Biochemist: The target is a 2'-5' RNA ligase from Sphingomonadales: MNKPIIMTAQLGKADFAWANGLRQRYFPPERNVIDAHITLFHHLPPQALDEVKAAIIGLTSSLPTPEAHLSGLIHLGHGVAYRLHAPDLLALRMELAERFAGLLVAQDQQTPRLHITIQNKVSARESKSLFNQLSAGFEPRRFSIHGIGLHYYLDGPWQTIRTWPFRGS

The starting minibinder is: LKLYFLFVNFKVKGMTPEVKKLIDKMEKQFEKSNRDDAFYEVDELKDGSVTVEGTLVFKSEKEEKELEKEVKEVVKKYS

Here is the predicted structure of the unmutated complex.
């Protein structure tokens, strides 16, 4: 119960399978211990769990699924991700950032580049090569966001606490 | 299990030997950690400046604080 909390946006089933397929291909298998995800907050204190749950419930109960599409690739130094364009999801993330302002680590205080990581913990040369390869063939596509999830970080893997689907209309 | 997180996001004017030594130290810490959903990125810009952004994870508060201090000193000297 004293583990850091991670908040994610939940992928729809088909896009989850697609992104996990890419992680199976490109992520070092000994390091590929979590599923495809979109991180909204990297580190929240476990003591705030009830406050964070209440905020998610309030937002997901009143909001429809946000429109989203993949807009390109990001080279993350030692990894590669697909960039996500989802303005309503970003707006939701920024509203939560204001609500949690006293709780955020420095990484989470910035406006995020929403993304789905498919490779990490490889050499910079390997990740740059993959980035160039995937960028050359990239076409925008719709991407499905079904809800918000919370997880405990367990020093590599994580443990899902709960997910909440968007239920609004 | 208690973990300590150091977020780095800074720019310095050049890749001096001291800057490179710090960057290599941070890269080793990044590779050593089990947080595979984090990133660590170093870019050299056209004007010769260097940007560093990422998340480092430690099992020792002392080690996290020591590296944080070293980062602040190097950034102050070369920014």
């Amino acid at each position: 119960m004293n583990k850091p909390i991670i908040m994610t946006a939940q992928l729809g089933k088909a896009d989850f399978a697609w992104a996990n397929g890419l992680r199976q291909r490109y992520f070092p298998p000994e390091r590929n211990v979590i599923d495809a995800h979109i991180t909204l907050f990297h580190h929240l204190p476990p003591q705030a769990l009830d406050e964070v749950k209440a905020a998610i419930i309030g937002l997901t109960s009143s909001l429809p699924t946000p429109e989203a599409h993949l807009s390109g690739l990001i080279h993350l130094g030692h990894g590669v991700a697909y960039r996500l364009h989802a303005p309503d999801l970003l707006a939701l993330r920024m509203e939560l950032a204001e609500r949690f302002a006293g709780l955020l680590v420095a990484q989470d205080q910035q406006t995020p580049r929403l993304h789905i990581t498919i490779q990490n913990k490889v050499s910079a040369r390997e990740s740059k090569s993959l980035f160039n390869q995937l960028s050359a063939g990239f076409e925008p596509r719709r991407f499905s966001i079904h809800g918000i999830g919370l997880h405990y970080y367990l020093d590599g893997p994580w443990q899902t606490i709960r997910t909440w689907p968007f239920r609004g209309s | 299990l208690k973990l300590y997180f150091l977020f780095v996001n800074f720019k310095v004017k050049g890749m001096t030997p001291e800057v490179k030594k710090l960057i290599d130290k941070m890269e080793k810490q990044f590779e050593k950690s089990n947080r595979d959903d984090a990133f660590y990125e170093v870019d050299e810009l056209k004007d010769g400046s260097v940007t560093v952004e990422g998340t480092l994870v430690f099992k020792s508060e002392k080690e996290e604080k020591e590296l944080e201090k070293e980062v602040k000193e190097v950034v102050k000297k070369y920014s």

Structural biologist: Every structure and binding outcome here is predicted rather than measured.

Biochemist: The binder's Tyr40, on strand 2, only grazes the target's Leu76, Gly77 and His78. Is Y40F worth pursuing for binding?

Structural biologist: Not for binding, which is predicted to stay about the same. Phenylalanine grazes the same loop, so the hydroxyl seems to matter little. The starting design stays.

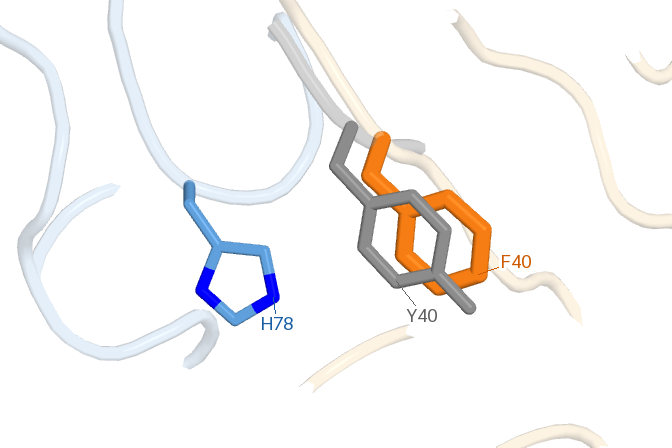
Y40F, with the old side chain in gray, the new one in orange and the target's His78 in blue. Each close-up shows one of several predicted models, with close polar atoms joined by dashes; the text counts only contacts that most of the models share.

Biochemist: In a binder loop, Lys59 forms a salt bridge with the target's Asp155. Would you expect K59Y to help engagement?

Structural biologist: No, predicted engagement seems unaffected, and the change isn't kept. Tyrosine rests against Asp155 and hydrogen-bonds to it, perhaps an even trade for the salt bridge.

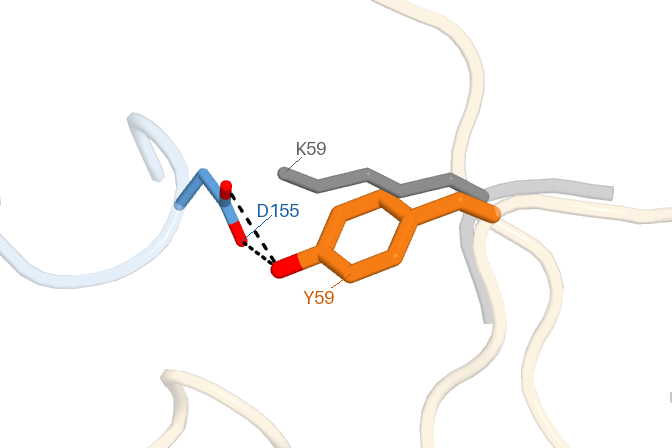
K59Y beside the target's Asp155.

Biochemist: The binder's Phe30, on helix 1, lies against the target's His78 and Lys121, while its loop residue Ser33 hydrogen-bonds to the target's Arg31 and Lys121. Is F30Y+S33Q a stronger or weaker binder than the start?

Structural biologist: A weaker one, by prediction. Tyrosine hydrogen-bonds to the target's Asn120 but leaves His78, and glutamine keeps only serine's backbone bonds. Either loss could be responsible.

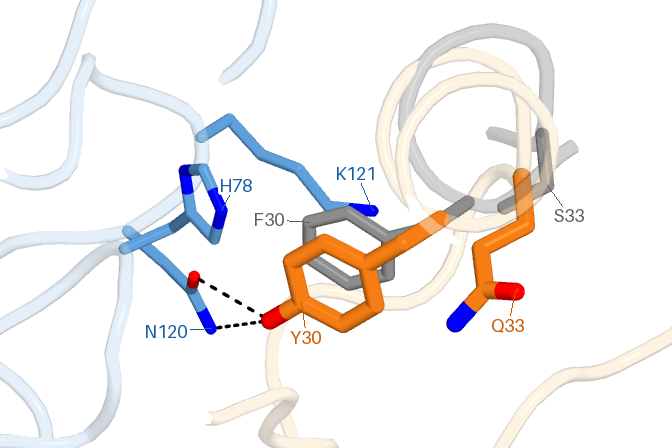
F30Y+S33Q with the target's His78, Asn120 and Lys121.

Biochemist: Back to the binder's Tyr40 and its faint contact with the target's Leu76 to His78. What does Y40V do to affinity?

Structural biologist: It raises predicted affinity greatly, giving the best design so far. Valine hardly touches that loop either, so its own contacts don't explain this. Elsewhere, the binder's Leu1 gains the target's Pro4 and Tyr153, and the binder's Leu3 gains the target's His43, though some hydrogen bonds disappear. Beta-branched residues suit strands, so valine may help by settling the binder's fold.

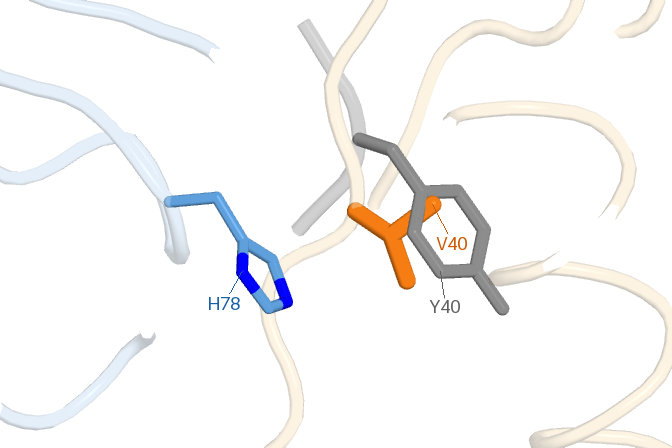
Y40V near the target's His78.

Biochemist: With the binder's Val40 just skimming that loop, would V40A raise or lower binding relative to the best design so far?

Structural biologist: Lower it sharply, the predictions say, so valine stays. The contacts are unchanged and offer no explanation. Perhaps the fold needs a medium-sized side chain here, with alanine too small and aromatic rings too bulky.

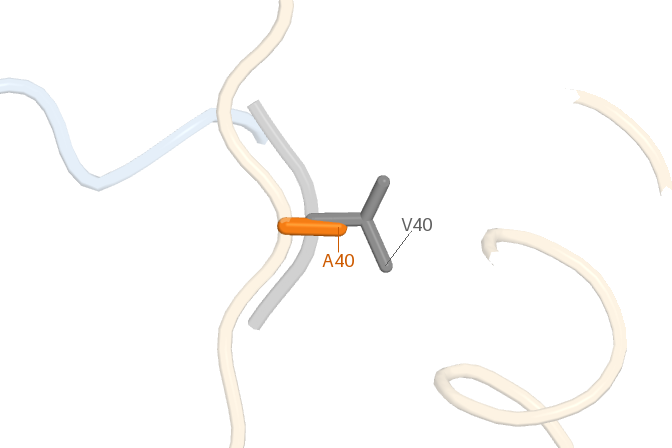
V40A, with no target residue close enough to be drawn.

Biochemist: The binder's Phe30 now nestles against the target's His78, Asn120 and Lys121. Can F30N be regarded as beneficial?

Structural biologist: No, it is predicted to be highly detrimental. Asparagine hydrogen-bonds to Lys121 but loses the ring's packing. A small polar group probably cannot replace a broad surface against histidine and lysine's hydrocarbon stem.

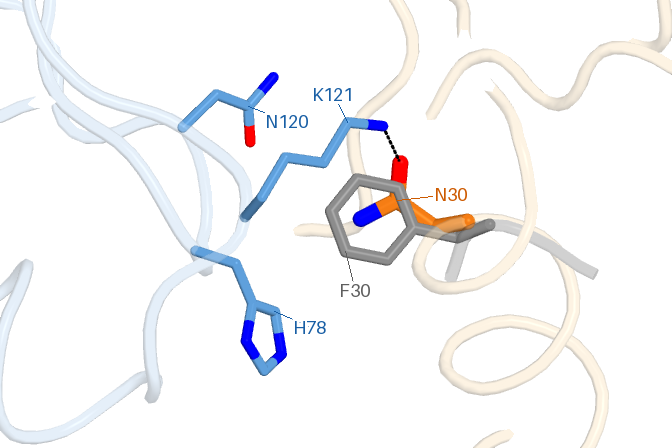
F30N among the target's His78, Asn120 and Lys121.

Biochemist: The binder's loop residue Asp36 makes a salt bridge to the target's Arg23, touches its Phe27 and Ile34, and has a backbone hydrogen bond to its Asn120. Is D36K worth pursuing?

Structural biologist: No, it is predicted to bind far worse. The variant cannot be placed reliably on the target, so its contacts are unknown. Repulsion between lysine and Arg23 is a plausible cause.

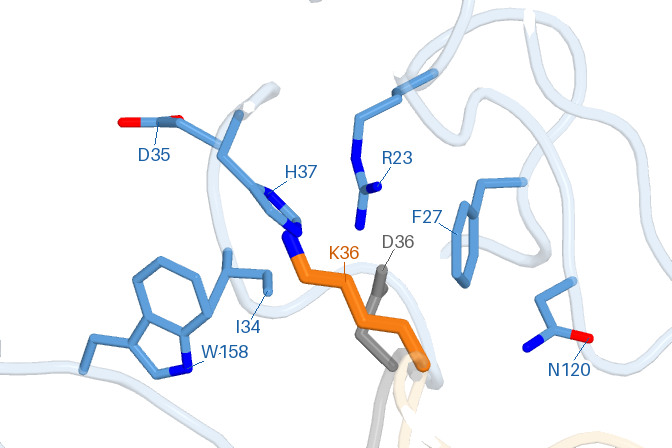
D36K laid onto the earlier design's pose, with target residues including Arg23, Phe27, Ile34 and Asn120.

Biochemist: On strand 1, the binder's Phe7 only brushes the target's Ala106 and Gln110. Would you expect F7P to help?

Structural biologist: Yes, it is expected to help, and it joins Y40V in the best design so far. Proline sits against both residues, and the binder's Thr55 regains a hydrogen bond to the target's Gln107. Proline often disrupts strands, but here its compact ring may allow a closer fit.

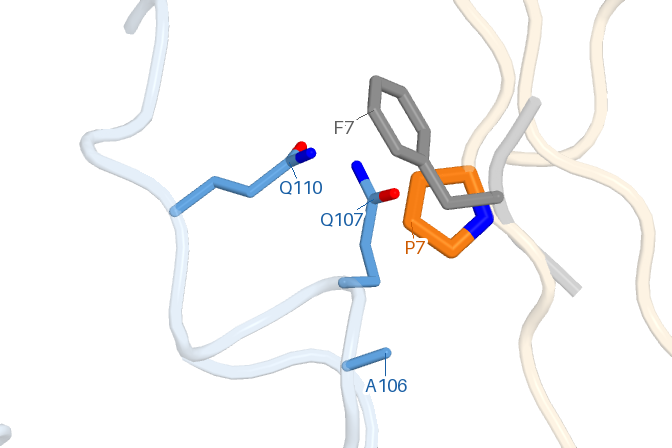
F7P with the target's Ala106, Gln107 and Gln110.

Biochemist: The binder's Asp36 still pairs with the target's Arg23. Is D36W a stronger or weaker binder than the best design so far?

Structural biologist: A weaker one, as modelled. Tryptophan reaches the target's Ile6, Ile34, His37, His42, Tyr153 and Trp158, but the salt bridge and the backbone bond to the target's Asn120 are gone. The extra packing apparently doesn't repay those losses.

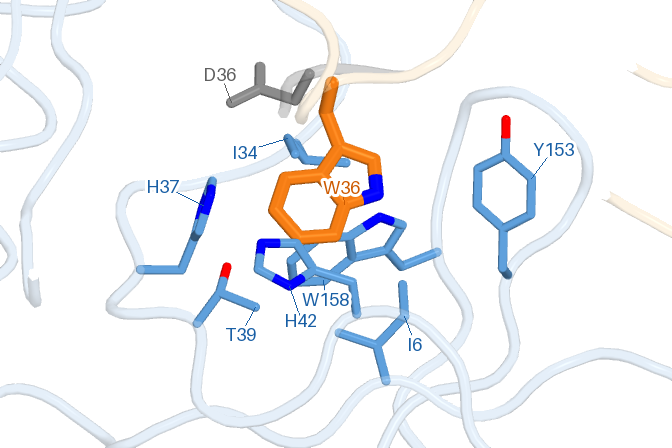
D36W amid target residues including Ile6, Ile34, His37, His42, Tyr153 and Trp158.

Biochemist: And what does D36L, replacing that same salt-bridging aspartate, do to affinity?

Structural biologist: It reduces predicted affinity. Leucine contacts the target's Phe27, Arg31, Ile34 and Lys121 and keeps the backbone bond to its Asn120, but cannot pair with its Arg23. Lysine, tryptophan and leucine all remove the negative charge, which suggests that the charge matters.

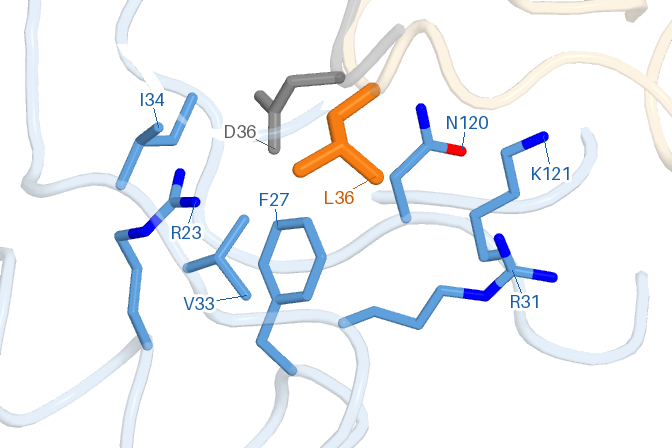
D36L with target residues including Arg23, Phe27, Arg31, Ile34 and Lys121.

Biochemist: On strand 1, the binder's Phe5 lies against the target's His42, His43, Val105 and Gln107, and the binder's Pro7 against the target's Ala106 and Gln110. Would F5I+P7K raise or lower binding?

Structural biologist: Lower it, by a large predicted margin. Isoleucine retains only Gln107, lysine hydrogen-bonds to Gln110, and the binder's Thr55 lets go of Gln107. Lost packing along the strand is a likely cause, though neither change can be blamed alone.

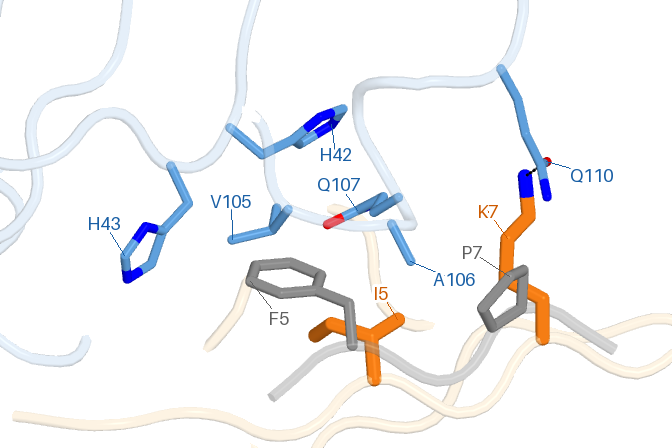
F5I+P7K with the target's His42, His43, Val105, Ala106, Gln107 and Gln110.

Biochemist: The binder's loop residue Asn34 hydrogen-bonds to the backbone of the target's Asp155. Can N34D be considered beneficial?

Structural biologist: No, it is predicted to be inconsequential, so asparagine stays. Aspartate loses the bond and only skirts the target's Arg31, Tyr153, Asp155 and Gly156, suggesting that the bond contributes little.

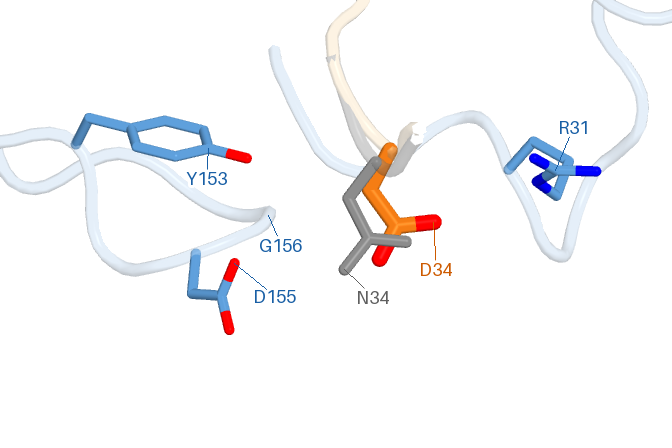
N34D near the target's Arg31, Tyr153, Asp155 and Gly156.

Biochemist: Next door, the binder's Ser33 has a backbone hydrogen bond to the target's Lys121. Is S33D worth pursuing?

Structural biologist: No, its computed binding is worse. Aspartate keeps that bond and adds a salt bridge to Lys121 and a backbone bond to the target's Arg31, so the contacts don't account for the result. The cost of stripping water from a charge might outweigh those gains.

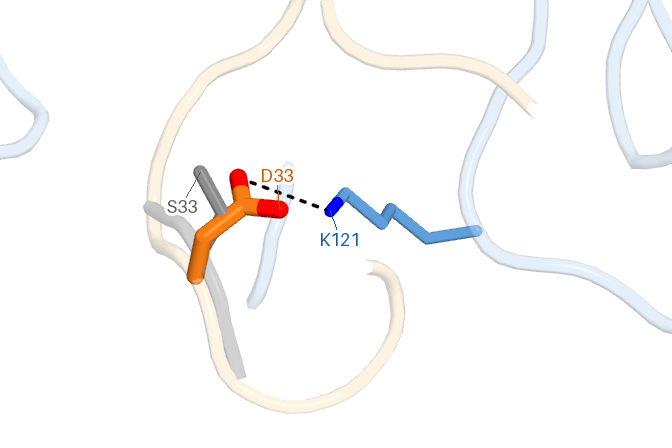
S33D beside the target's Lys121.

Biochemist: The binder's Leu3, in the N-terminal loop, meets the target's His43 and Tyr153, and the binder's Phe30 meets the target's His78, Asn120 and Lys121. Would you expect L3S+F30L to help?

Structural biologist: No, it is expected to hinder engagement. Serine scarcely reaches His43 and Tyr153, while the new leucine loses Asn120 and a backbone bond to Lys121. Both changes shrink the hydrophobic surface, and either could explain the drop.

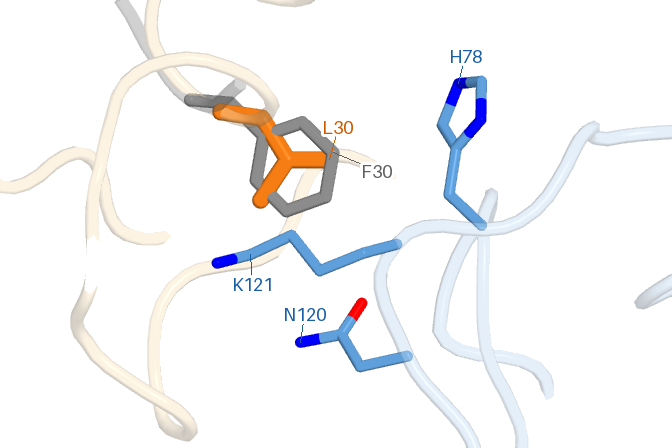
F30L with the target's His78, Asn120 and Lys121.

Biochemist: The binder's Phe30 keeps those same partners. Now that F7P is in place, does F30N give a stronger or weaker binder?

Structural biologist: Again a weaker one in the predictions. Asparagine holds only the backbone bond to the target's Lys121, which supports the idea that the ring's packing matters.

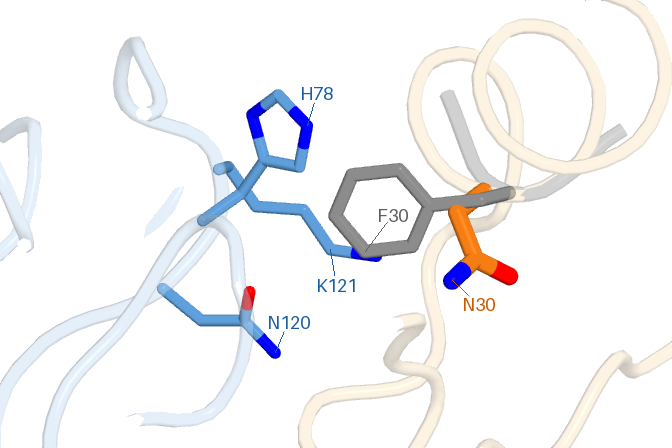
F30N alongside the target's His78, Asn120 and Lys121.

Biochemist: The binder's Leu1 touches the target's Pro4, Tyr153 and Asp155, and the binder's Glu53, on strand 3, forms a salt bridge with the target's Arg113. What does L1V+E53N do to affinity?

Structural biologist: It reduces modelled affinity. Valine makes only glancing contact with the target's Asn2 and Pro4, and asparagine hardly reaches Arg113. Shorter reach, lost charge or both may be responsible.

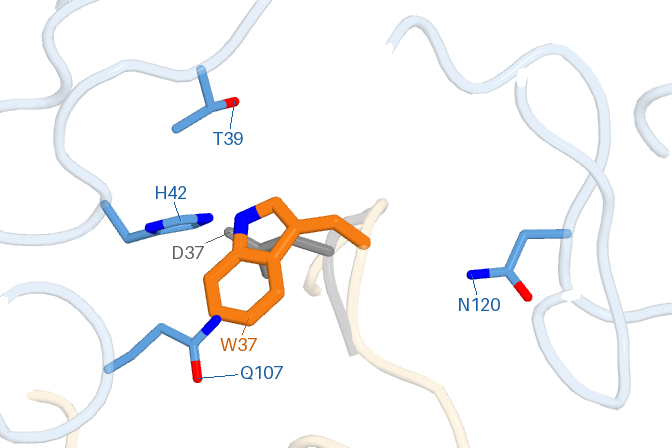
D37W, a separate binder change, with the target's Thr39, His42, Gln107 and Asn120.

Biochemist: Separately, the binder's loop residue Asp37 rests against the target's His42. Would D37W raise or lower binding, and how does it compare with L1V+E53N?

Structural biologist: Lower it steeply, by prediction, whereas L1V+E53N brings a plainer drop from the same best design so far. Tryptophan still rests against His42, so the contacts give no clear reason. Its bulk may fit this polar spot poorly. Neither variant is kept.

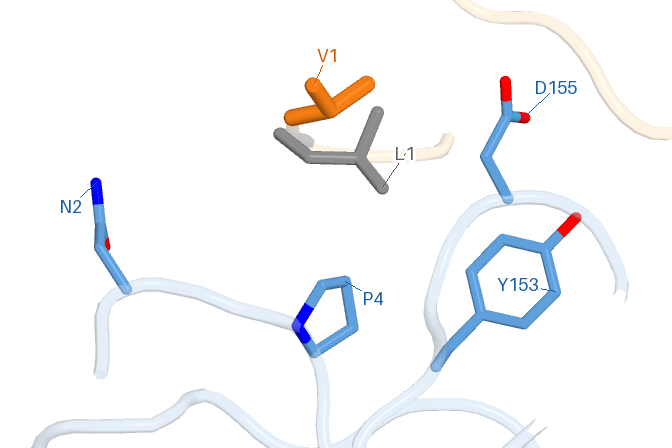
L1V with the target's Asn2, Pro4, Tyr153 and Asp155.

Biochemist: The binder's loop residue Arg35 hydrogen-bonds to the backbone of the target's His42 and leans on its Tyr153. The binder's Glu41, on strand 2, touches the target's Gly77. Can R35F+E41T be regarded as beneficial?

Structural biologist: Yes, it is predicted to be beneficial, and both changes are kept. Phenylalanine fits against the target's Ile6, His42 and Tyr153, while threonine hydrogen-bonds to the backbone of the target's Leu76 and Gly77. Hydrogen bonds also appear from the binder's Asp37 to the target's Thr39 and His42, and between the backbones of the binder's Leu1 and the target's Asn2. A ring plausibly suits that largely aromatic patch, and a short hydroxyl the exposed backbone, but the credit can't be divided.

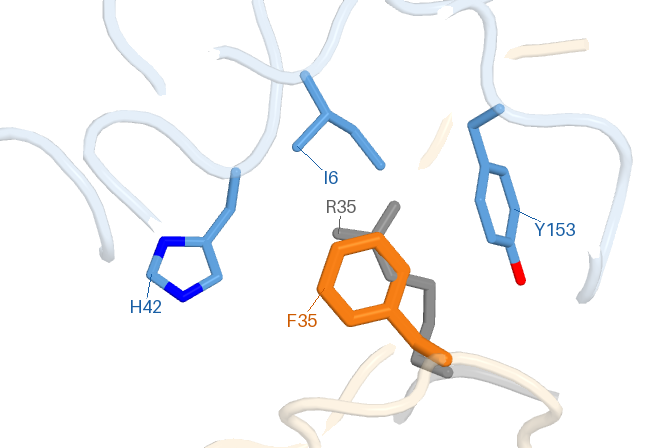
R35F with the target's Ile6, His42 and Tyr153.

Biochemist: Which design comes out best overall?

Structural biologist: The one carrying F7P+R35F+Y40V+E41T, which is predicted to bind far better than the start and has a confidently modelled interface: LKLYFLPVNFKVKGMTPEVKKLIDKMEKQFEKSNFDDAFVTVDELKDGSVTVEGTLVFKSEKEEKELEKEVKEVVKKYS

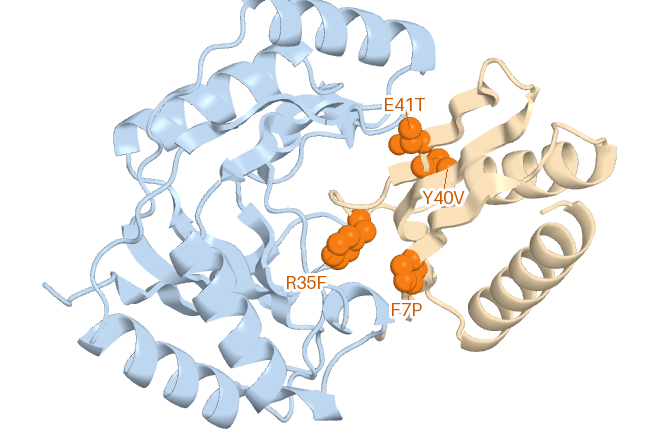
The whole final complex, with the target pale blue, the binder pale orange and the side chains that differ from the start as orange spheres.

Biochemist: So what does this target want from a binder?

Structural biologist: The predictions favor phenylalanine at binder position 30, against the target's His78, Asn120 and Lys121, and aspartates at 36 and 37, facing the target's Arg23 and His42 respectively. They favor compact proline at 7, beside the target's Ala106 and Gln110, and valine at 40, probably for the binder's own fold.

Less certainly, since the evidence comes from paired changes, they favor the binder's Leu1, Leu3, Phe5 and Phe35 as hydrophobic cover around the target's His42, His43 and Tyr153. The same holds for the binder's Thr41 along the target's backbone and the binder's Glu53 opposite the target's Arg113.

Binder positions 34 and 59 tolerate the changes tried. The predictions argue against removing the charge at 36, adding one at 33, putting a bulky ring at 37, or placing a small polar residue at 30. At 40, both alanine and aromatic rings fall well short of valine.